Designing a minibinder for a multiubiquitin domain-containing protein

The target is a multiubiquitin domain-containing protein from Propionibacteriales.

Target sequence, possibly a single domain: MITATTETQKGPKHEVNLDGDVQPWPNPTITVPEIRGLAGWGEDQPVVMVDLKTNDERDLREDEVIDLKPGRGFSKKVKFKRGAK

Starting binder: HSEAEIREILYQAALRMAEQLIMKLHKLIRELEKHPGDEEAQRKKEIAEEVQKEANYILAILIENEDGGLSIEELEKALEILKGIRDVLEELQQ

Co-folded model of the target and the binder:
């Protein structure tokens, strides 16, 4: 697959929740570089997945392929320590 | 639209709305946590956390019943609650 323009499936069958902004996505899976591209985040921006039932964050590996299931959101990894923890 | 189609439309709307609100609240709470000495920020954080818990609960029920286990009436009630949560979020962001 070449970078931003090649898709193996067409049509919006899935959605990606990016900091609360939901965008269509044609595939049942997404990668971290694809998340950054869709969200307009920096090329080196670490990404977390948020479990929307618990609000727990999980750091995503750069080589991870993520299933787009209900209850998943994505956000930038903040560089500062969270105060409530 | 058939009853089944209407239910599916309402289900997807409720699911999307719950997921959007939870992430927006998550982001707001993380921002407010940066200001622990600001009484107004901490009051807003507590309110955001309260409504986020309500949204988390609704989302869990929606996910558990994705195969059509919720009636149109139940889905309309969920949407009504989520719209109230959205109103709170909008107020906190002013």
């Amino acid at each position: 697959m070449i970078t931003a323009t090649t898709e193996t499936q067409k049509g919006p069958k899935h959605e990606v929740n990016l900091d609360g902004d939901v965008q269509p996505w044609p595939n049942p899976t997404i990668t971290v570089p694809e998340i950054r591209g869709l969200a307009g985040w920096g090329e080196d921006q670490p990404v977390v997945m948020v479990d929307l039932k618990t609000n727990d964050e999980r750091d995503l590996r750069e080589d991870e392929v993520i299933d787009l299931k209900p209850g998943r959101g994505f956000s930038k990894k903040v560089k500062f320590k969270r105060g409530a923890k | 639209h058939s009853e089944a189609e209407i239910r599916e439309i309402l289900y997807q709307a409720a699911l999307r709305m719950a997921e959007q609100l939870i992430m927006k609240l998550h982001k707001l709470i993380r921002e407010l946590e940066k200001h622990p000495g600001d009484e107004e920020a901490q009051r807003k954080k507590e309110i955001a956390e309260e409504v986020q818990k309500e949204a988390n609960y609704i989302l869990a029920i929606l996910i558990e019943n994705e195969d059509g286990g919720l009636s149109i009436e139940e889905l309309e009630k969920a949407l009504e609650i989520l719209k109230g949560i959205r109103d709170v979020l909008e107020e906190l962001q002013q």

All structures here are modeled, and the effects on binding are estimates that no experiment has tested.

1. The starting binder is our first template, the design to beat. Its R16 forms a salt bridge with target E15 and touches V22; its M23 lies against target N17, D19, V50, L52 and G73; its H26 meets target V50 and N55 and hydrogen-bonds to E57. Is R16F with M23V and H26G a predicted upgrade for binding? Result: No, it is a large predicted downgrade. The variant has no reliably modeled binding position. Losing a charge, a long hydrophobic side chain and a hydrogen-bonding ring could each contribute.

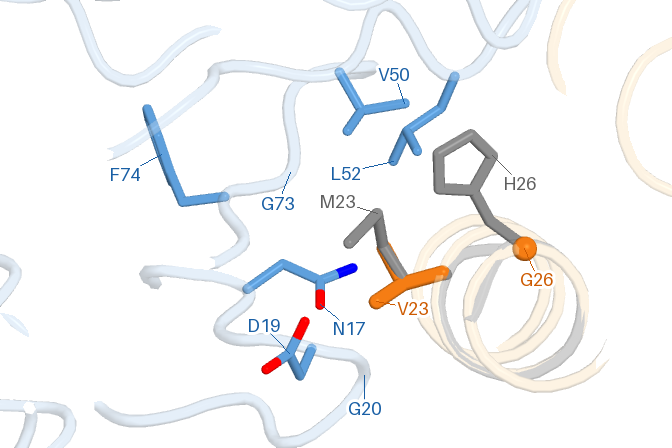
Binder M23V and H26G, overlaid on the template's pose near target N17, D19, V50 and L52, with old side chains gray, new ones orange and target residues blue. Here and below, any dashes link polar atoms that lie close in one sampled model; the discussion ignores those that don't recur across predictions.

2. Binder K27 rests against target D19. Can you tell me whether the K27E variant gains or loses predicted affinity? Result: It loses predicted affinity. The glutamate still touches D19, but now puts negative charge beside negative charge, so repulsion is the likely cause.

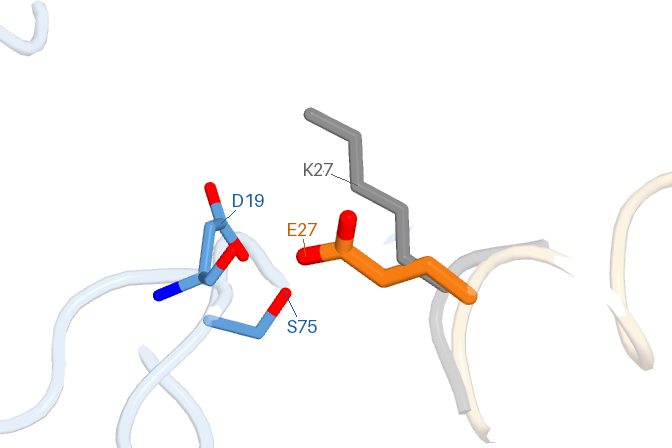
Binder K27E with target D19 and S75.

3. Binder I22 touches target L52, while binder N56 contacts target K53 and hydrogen-bonds to target N55 and the L52 backbone. Is binding lost with I22M and N56D? Result: Yes, predicted binding declines sharply. No dependable complex emerges. Aspartate lacks asparagine's side-chain hydrogen-bond donor, and methionine may fit poorly against L52, but we cannot separate their effects.

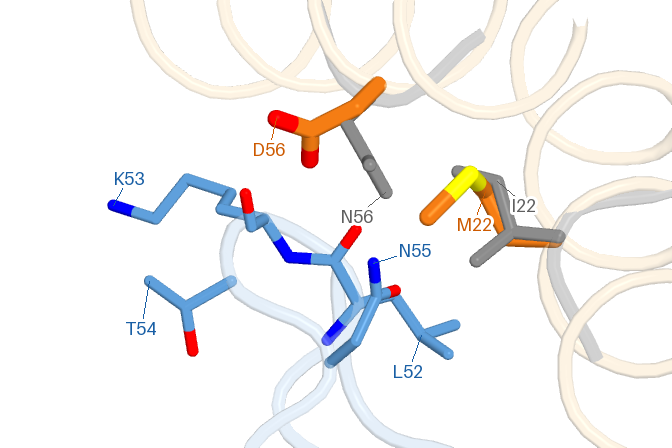
Binder N56D and I22M, overlaid on the template's pose beside target L52, K53, T54 and N55.

4. Binder R16 and R30 form salt bridges with target E15 and E57 respectively, and binder L59 leans on target L52. Is the variant with R16H, R30I and L59F an improvement or a regression? Result: A regression in predicted binding. H16 keeps contact with target V22, I30 meets target V78, and F59 spreads across target L52, K53 and G71. The salt bridges disappear, along with binder E19's hydrogen bond to target G71 and binder H26's contact with target N55. The added packing apparently cannot repay those losses.

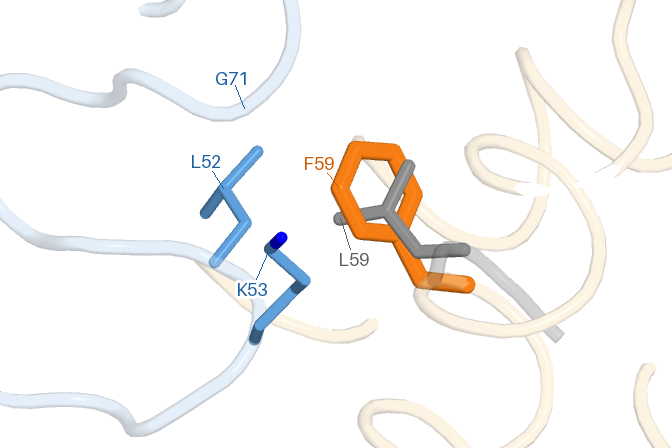
Binder L59F with target L52, K53 and G71.

5. Binder E19 touches target L52 and hydrogen-bonds to the target G71 backbone, while its own backbone bonds to target N17. Binder Q52 hydrogen-bonds to target N55. Is E19N with Q52Y an upgrade over the template? Result: No, it is a steep downgrade in predicted binding. The variant's placement is too uncertain to read contacts from. Asparagine may fall short of G71, and tyrosine may be too bulky beside N55.

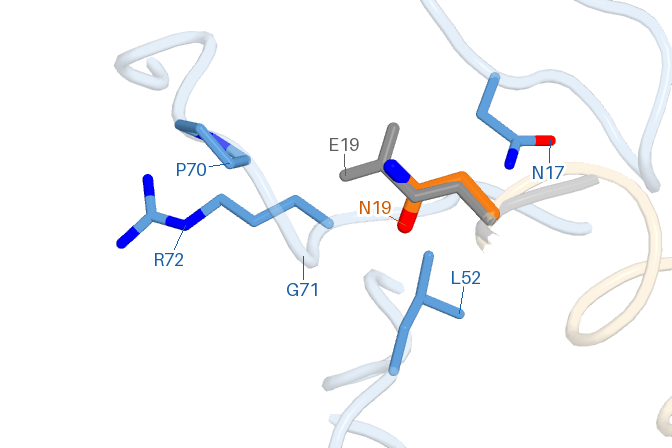
Binder E19N, overlaid on the template's pose near target N17, L52 and G71.

6. Binder Q20 hydrogen-bonds to the target G20 backbone and touches target V22. Nearby, binder R16 pairs with target E15, and binder E19 bonds to target N17 and G71. Does a variant with R16N, E19H and Q20L gain or lose affinity? Result: It is predicted to lose a great deal. No convincing bound arrangement is found, perhaps because neighboring polar interactions along the first helix are disturbed all at once.

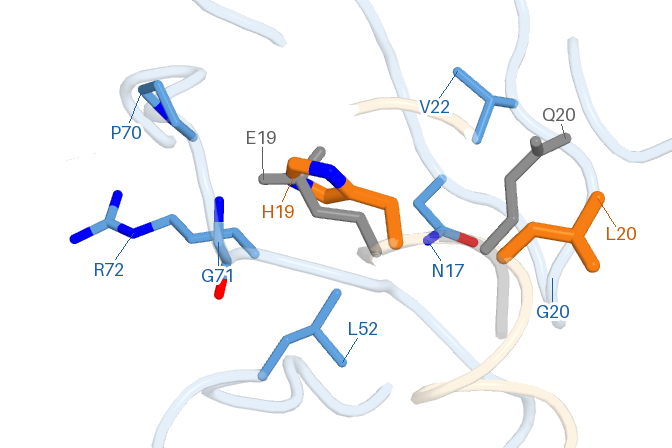
Binder E19H and Q20L with target N17, G20, V22, L52 and G71.

7. Binder L25, in the first helix, makes no lasting contact with the target. Is binding lost with L25F? Result: No, predicted binding is gained, and this variant becomes the template. F25 has no regular target partner either, so the contacts do not explain the gain. The larger ring might improve packing within the binder.

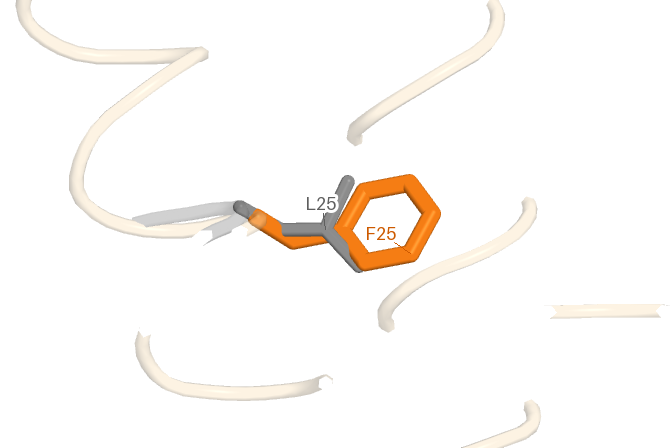
Binder L25F, with no target residue near enough to draw.

8. In the new template, R16 pairs with target E15, L59 touches target L52, and E46 has no consistent partner on the target. Are R16K, E46A and L59V together an improvement or a regression? Result: An improvement in predicted binding, and all three join the template. K16 keeps the salt bridge and lies against target E15 and V22, and V59 still reaches L52. Binder M23 picks up target F74, although binder R30 loses its salt bridge to target E57. Smaller side chains of similar chemistry may let the helices settle better, but no single substitution can take the credit.

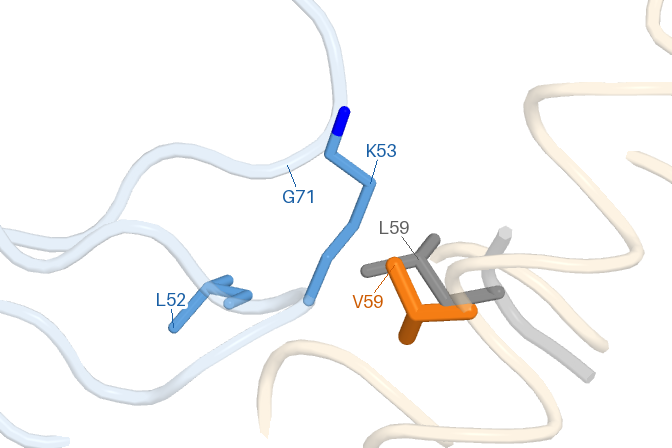
Binder L59V with target L52, K53 and G71.

9. Binder I22 sits against target L52, while binder E50 makes no sustained target contact. Is I22V with E50A an upgrade? Result: Yes, it is a predicted upgrade, and both carry forward. Binder V22 still meets L52, and A50 gains no partner. Binder L15 eases away from target P70, and binder K16 loses its packing against target E15 while keeping the salt bridge. These contacts offer no clear reason for the gain.

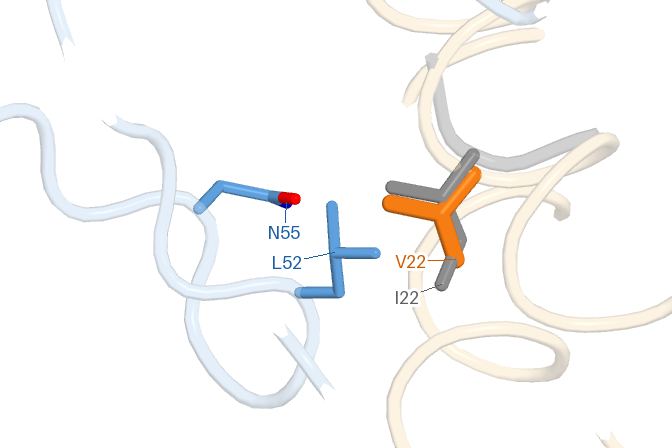
Binder I22V with target L52 and N55.

10. Binder R30 now hydrogen-bonds to target S75 and the K76 backbone and touches target V78. Binder K53 and Y57 have no stable target contacts. With R30K, K53Q and Y57T, would you say affinity is gained or lost? Result: Predicted affinity is gained, and the template takes all three. K30 forms a salt bridge with target E57, while Q53 and T57 remain unengaged. The restored charge pair is a plausible reason, though the other substitutions may contribute.

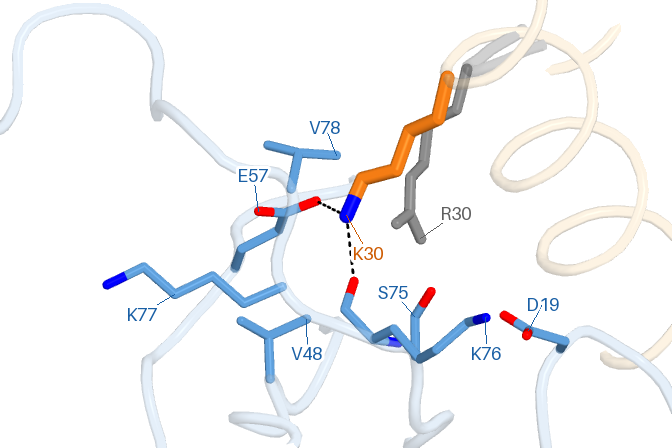
Binder R30K with target E57, S75, K76 and V78.

11. Binder K45, in the second helix, has no persistent contact with the target. Is binding lost with K45I? Result: No, predicted binding is roughly preserved, and the template stays as it is. Isoleucine finds no partner either, which suggests that the interface depends little on this side chain.

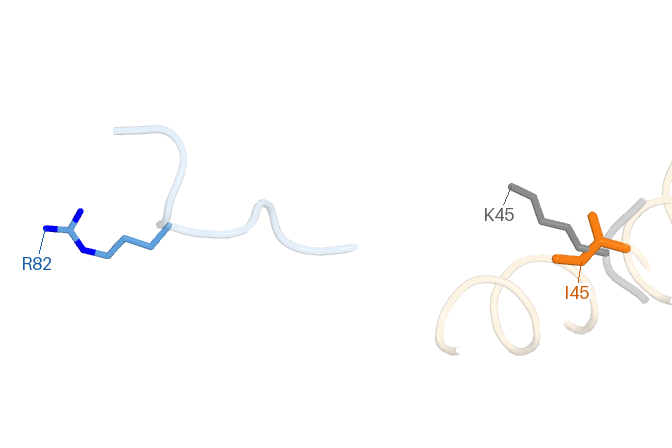
Binder K45I with target R82.

12. Take the same unengaged binder K45. In terms of binding, is K45W an improvement or a regression? Result: Neither; it is predicted to perform on par, and the template keeps K45. Tryptophan only grazes target K85, probably burying too little surface to matter.

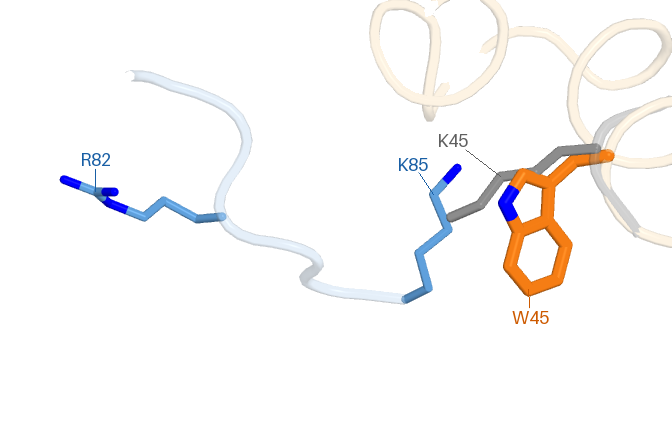
Binder K45W with target R82 and K85.

13. Binder M23 lies among target N17, D19, V50, L52, G73 and F74. Is M23F an upgrade over the template? Result: No, it is a large downgrade in predicted binding. Phenylalanine keeps those neighbors and adds target G20 and S75, but the backbone of binder E19 loses its hydrogen bond to target N17. A rigid ring may prop the helix out of position where flexible methionine adapts. Touching more residues need not mean fitting better.

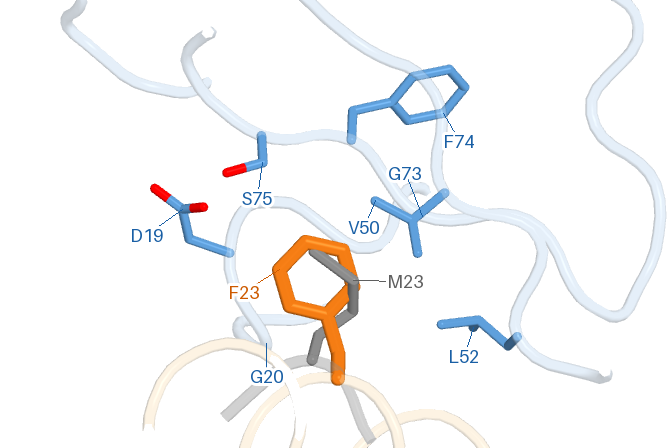
Binder M23F with target D19, G20, V50, L52, G73, F74 and S75.

14. Binder E8, early in the first helix, does not consistently reach the target. Does the E8H variant gain or lose affinity? Result: Neither; predicted affinity is about the same, and E8 stays in the template. Histidine makes no lasting contact either, so there is probably little here for the target to sense.

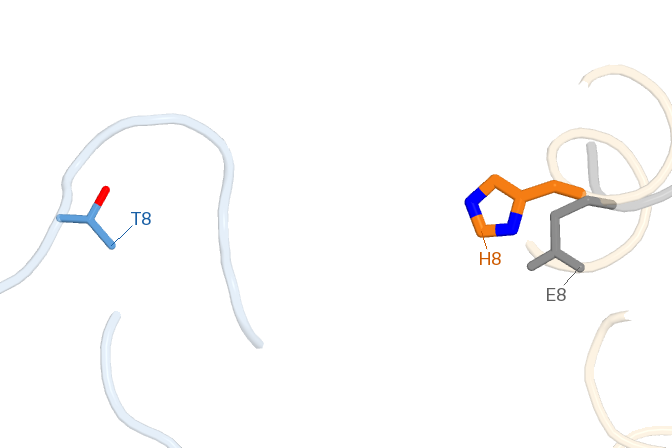
Binder E8H with target T8.

15. Binder E19 still touches target L52, with its side chain bonded to the target G71 backbone and its own backbone to target N17. Is binding lost with E19F? Result: Yes, predicted binding falls steeply. F19 keeps the backbone bond and lies against target L52, P70 and G71, and binder Q52 gains packing against target N55. The ring cannot replace the hydrogen bond to G71, however. The site seems to suit glutamate's reach and polarity, a reading consistent with the variants containing E19N and E19H.

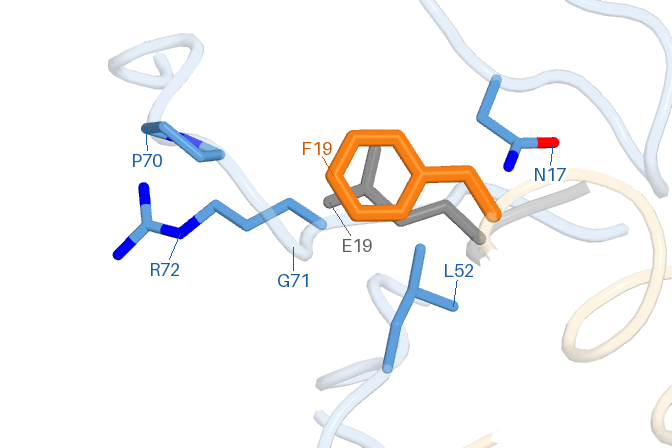
Binder E19F with target N17, L52, P70 and G71.

16. Binder L15 just brushes target P70, and binder K27 rests on target D19. Is L15I with K27E an improvement or a regression? Result: A large regression in predicted binding. I15 has no regular target contact, E27 scarcely reaches D19, and binder M23 loses target F74, although binder Q52 gains packing against target N55. Repulsion from D19 would fit variant 2 as well, but L15I may add to the cost.

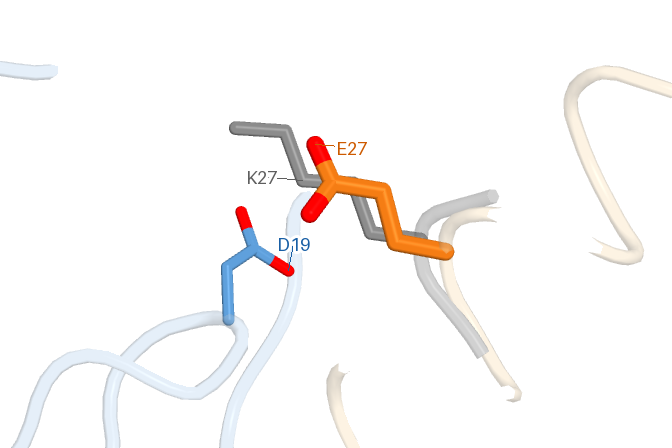
Binder K27E with target D19.

The best design overall is variant 10, which is predicted to bind far better than the start. It carries R16K, I22V, L25F, R30K, E46A, E50A, K53Q, Y57T and L59V.

Final binder: HSEAEIREILYQAALKMAEQLVMKFHKLIKELEKHPGDEEAQRKKAIAEAVQQEANTIVAILIENEDGGLSIEELEKALEILKGIRDVLEELQQ

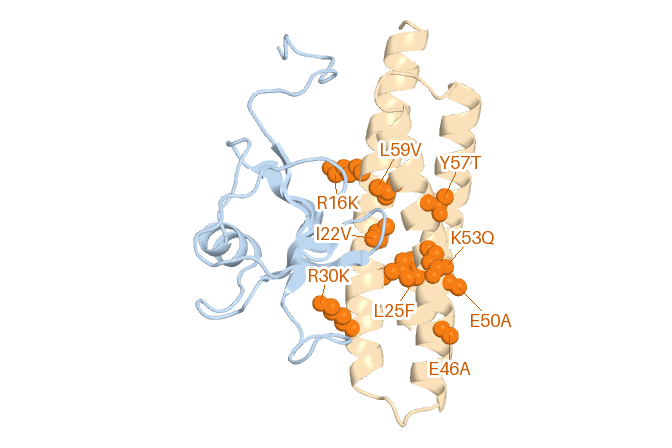
The whole final complex, with the target pale blue, the binder pale orange and side chains that differ from the start as orange spheres.

What does this target want from a binder? The predictions favor a flexible hydrophobic side chain at binder position 23, where methionine fits among target V50, L52, G73 and F74. Compact aliphatic residues at binder 22 and 59 suit target L52, though both valines arrive alongside other substitutions. Around this center, the predictions favor positive charge at binder 16, 27 and 30, facing target E15, D19 and E57, and glutamate at binder 19 to hydrogen-bond with the target G71 backbone.

The favored design also retains hydrogen bonds from binder Q20 to target G20, binder H26 to target E57, and binder Q52 and N56 to target N55, although none of these residues is varied alone. Binder A60 and I63 cover target K53. Away from the contacts, phenylalanine is favored at binder 25, while the substitutions tried at 8 and 45 make little difference. The predictions argue against negative charge at binder 27, phenylalanine at 19 or 23, and giving up polar interactions merely to touch more of the target.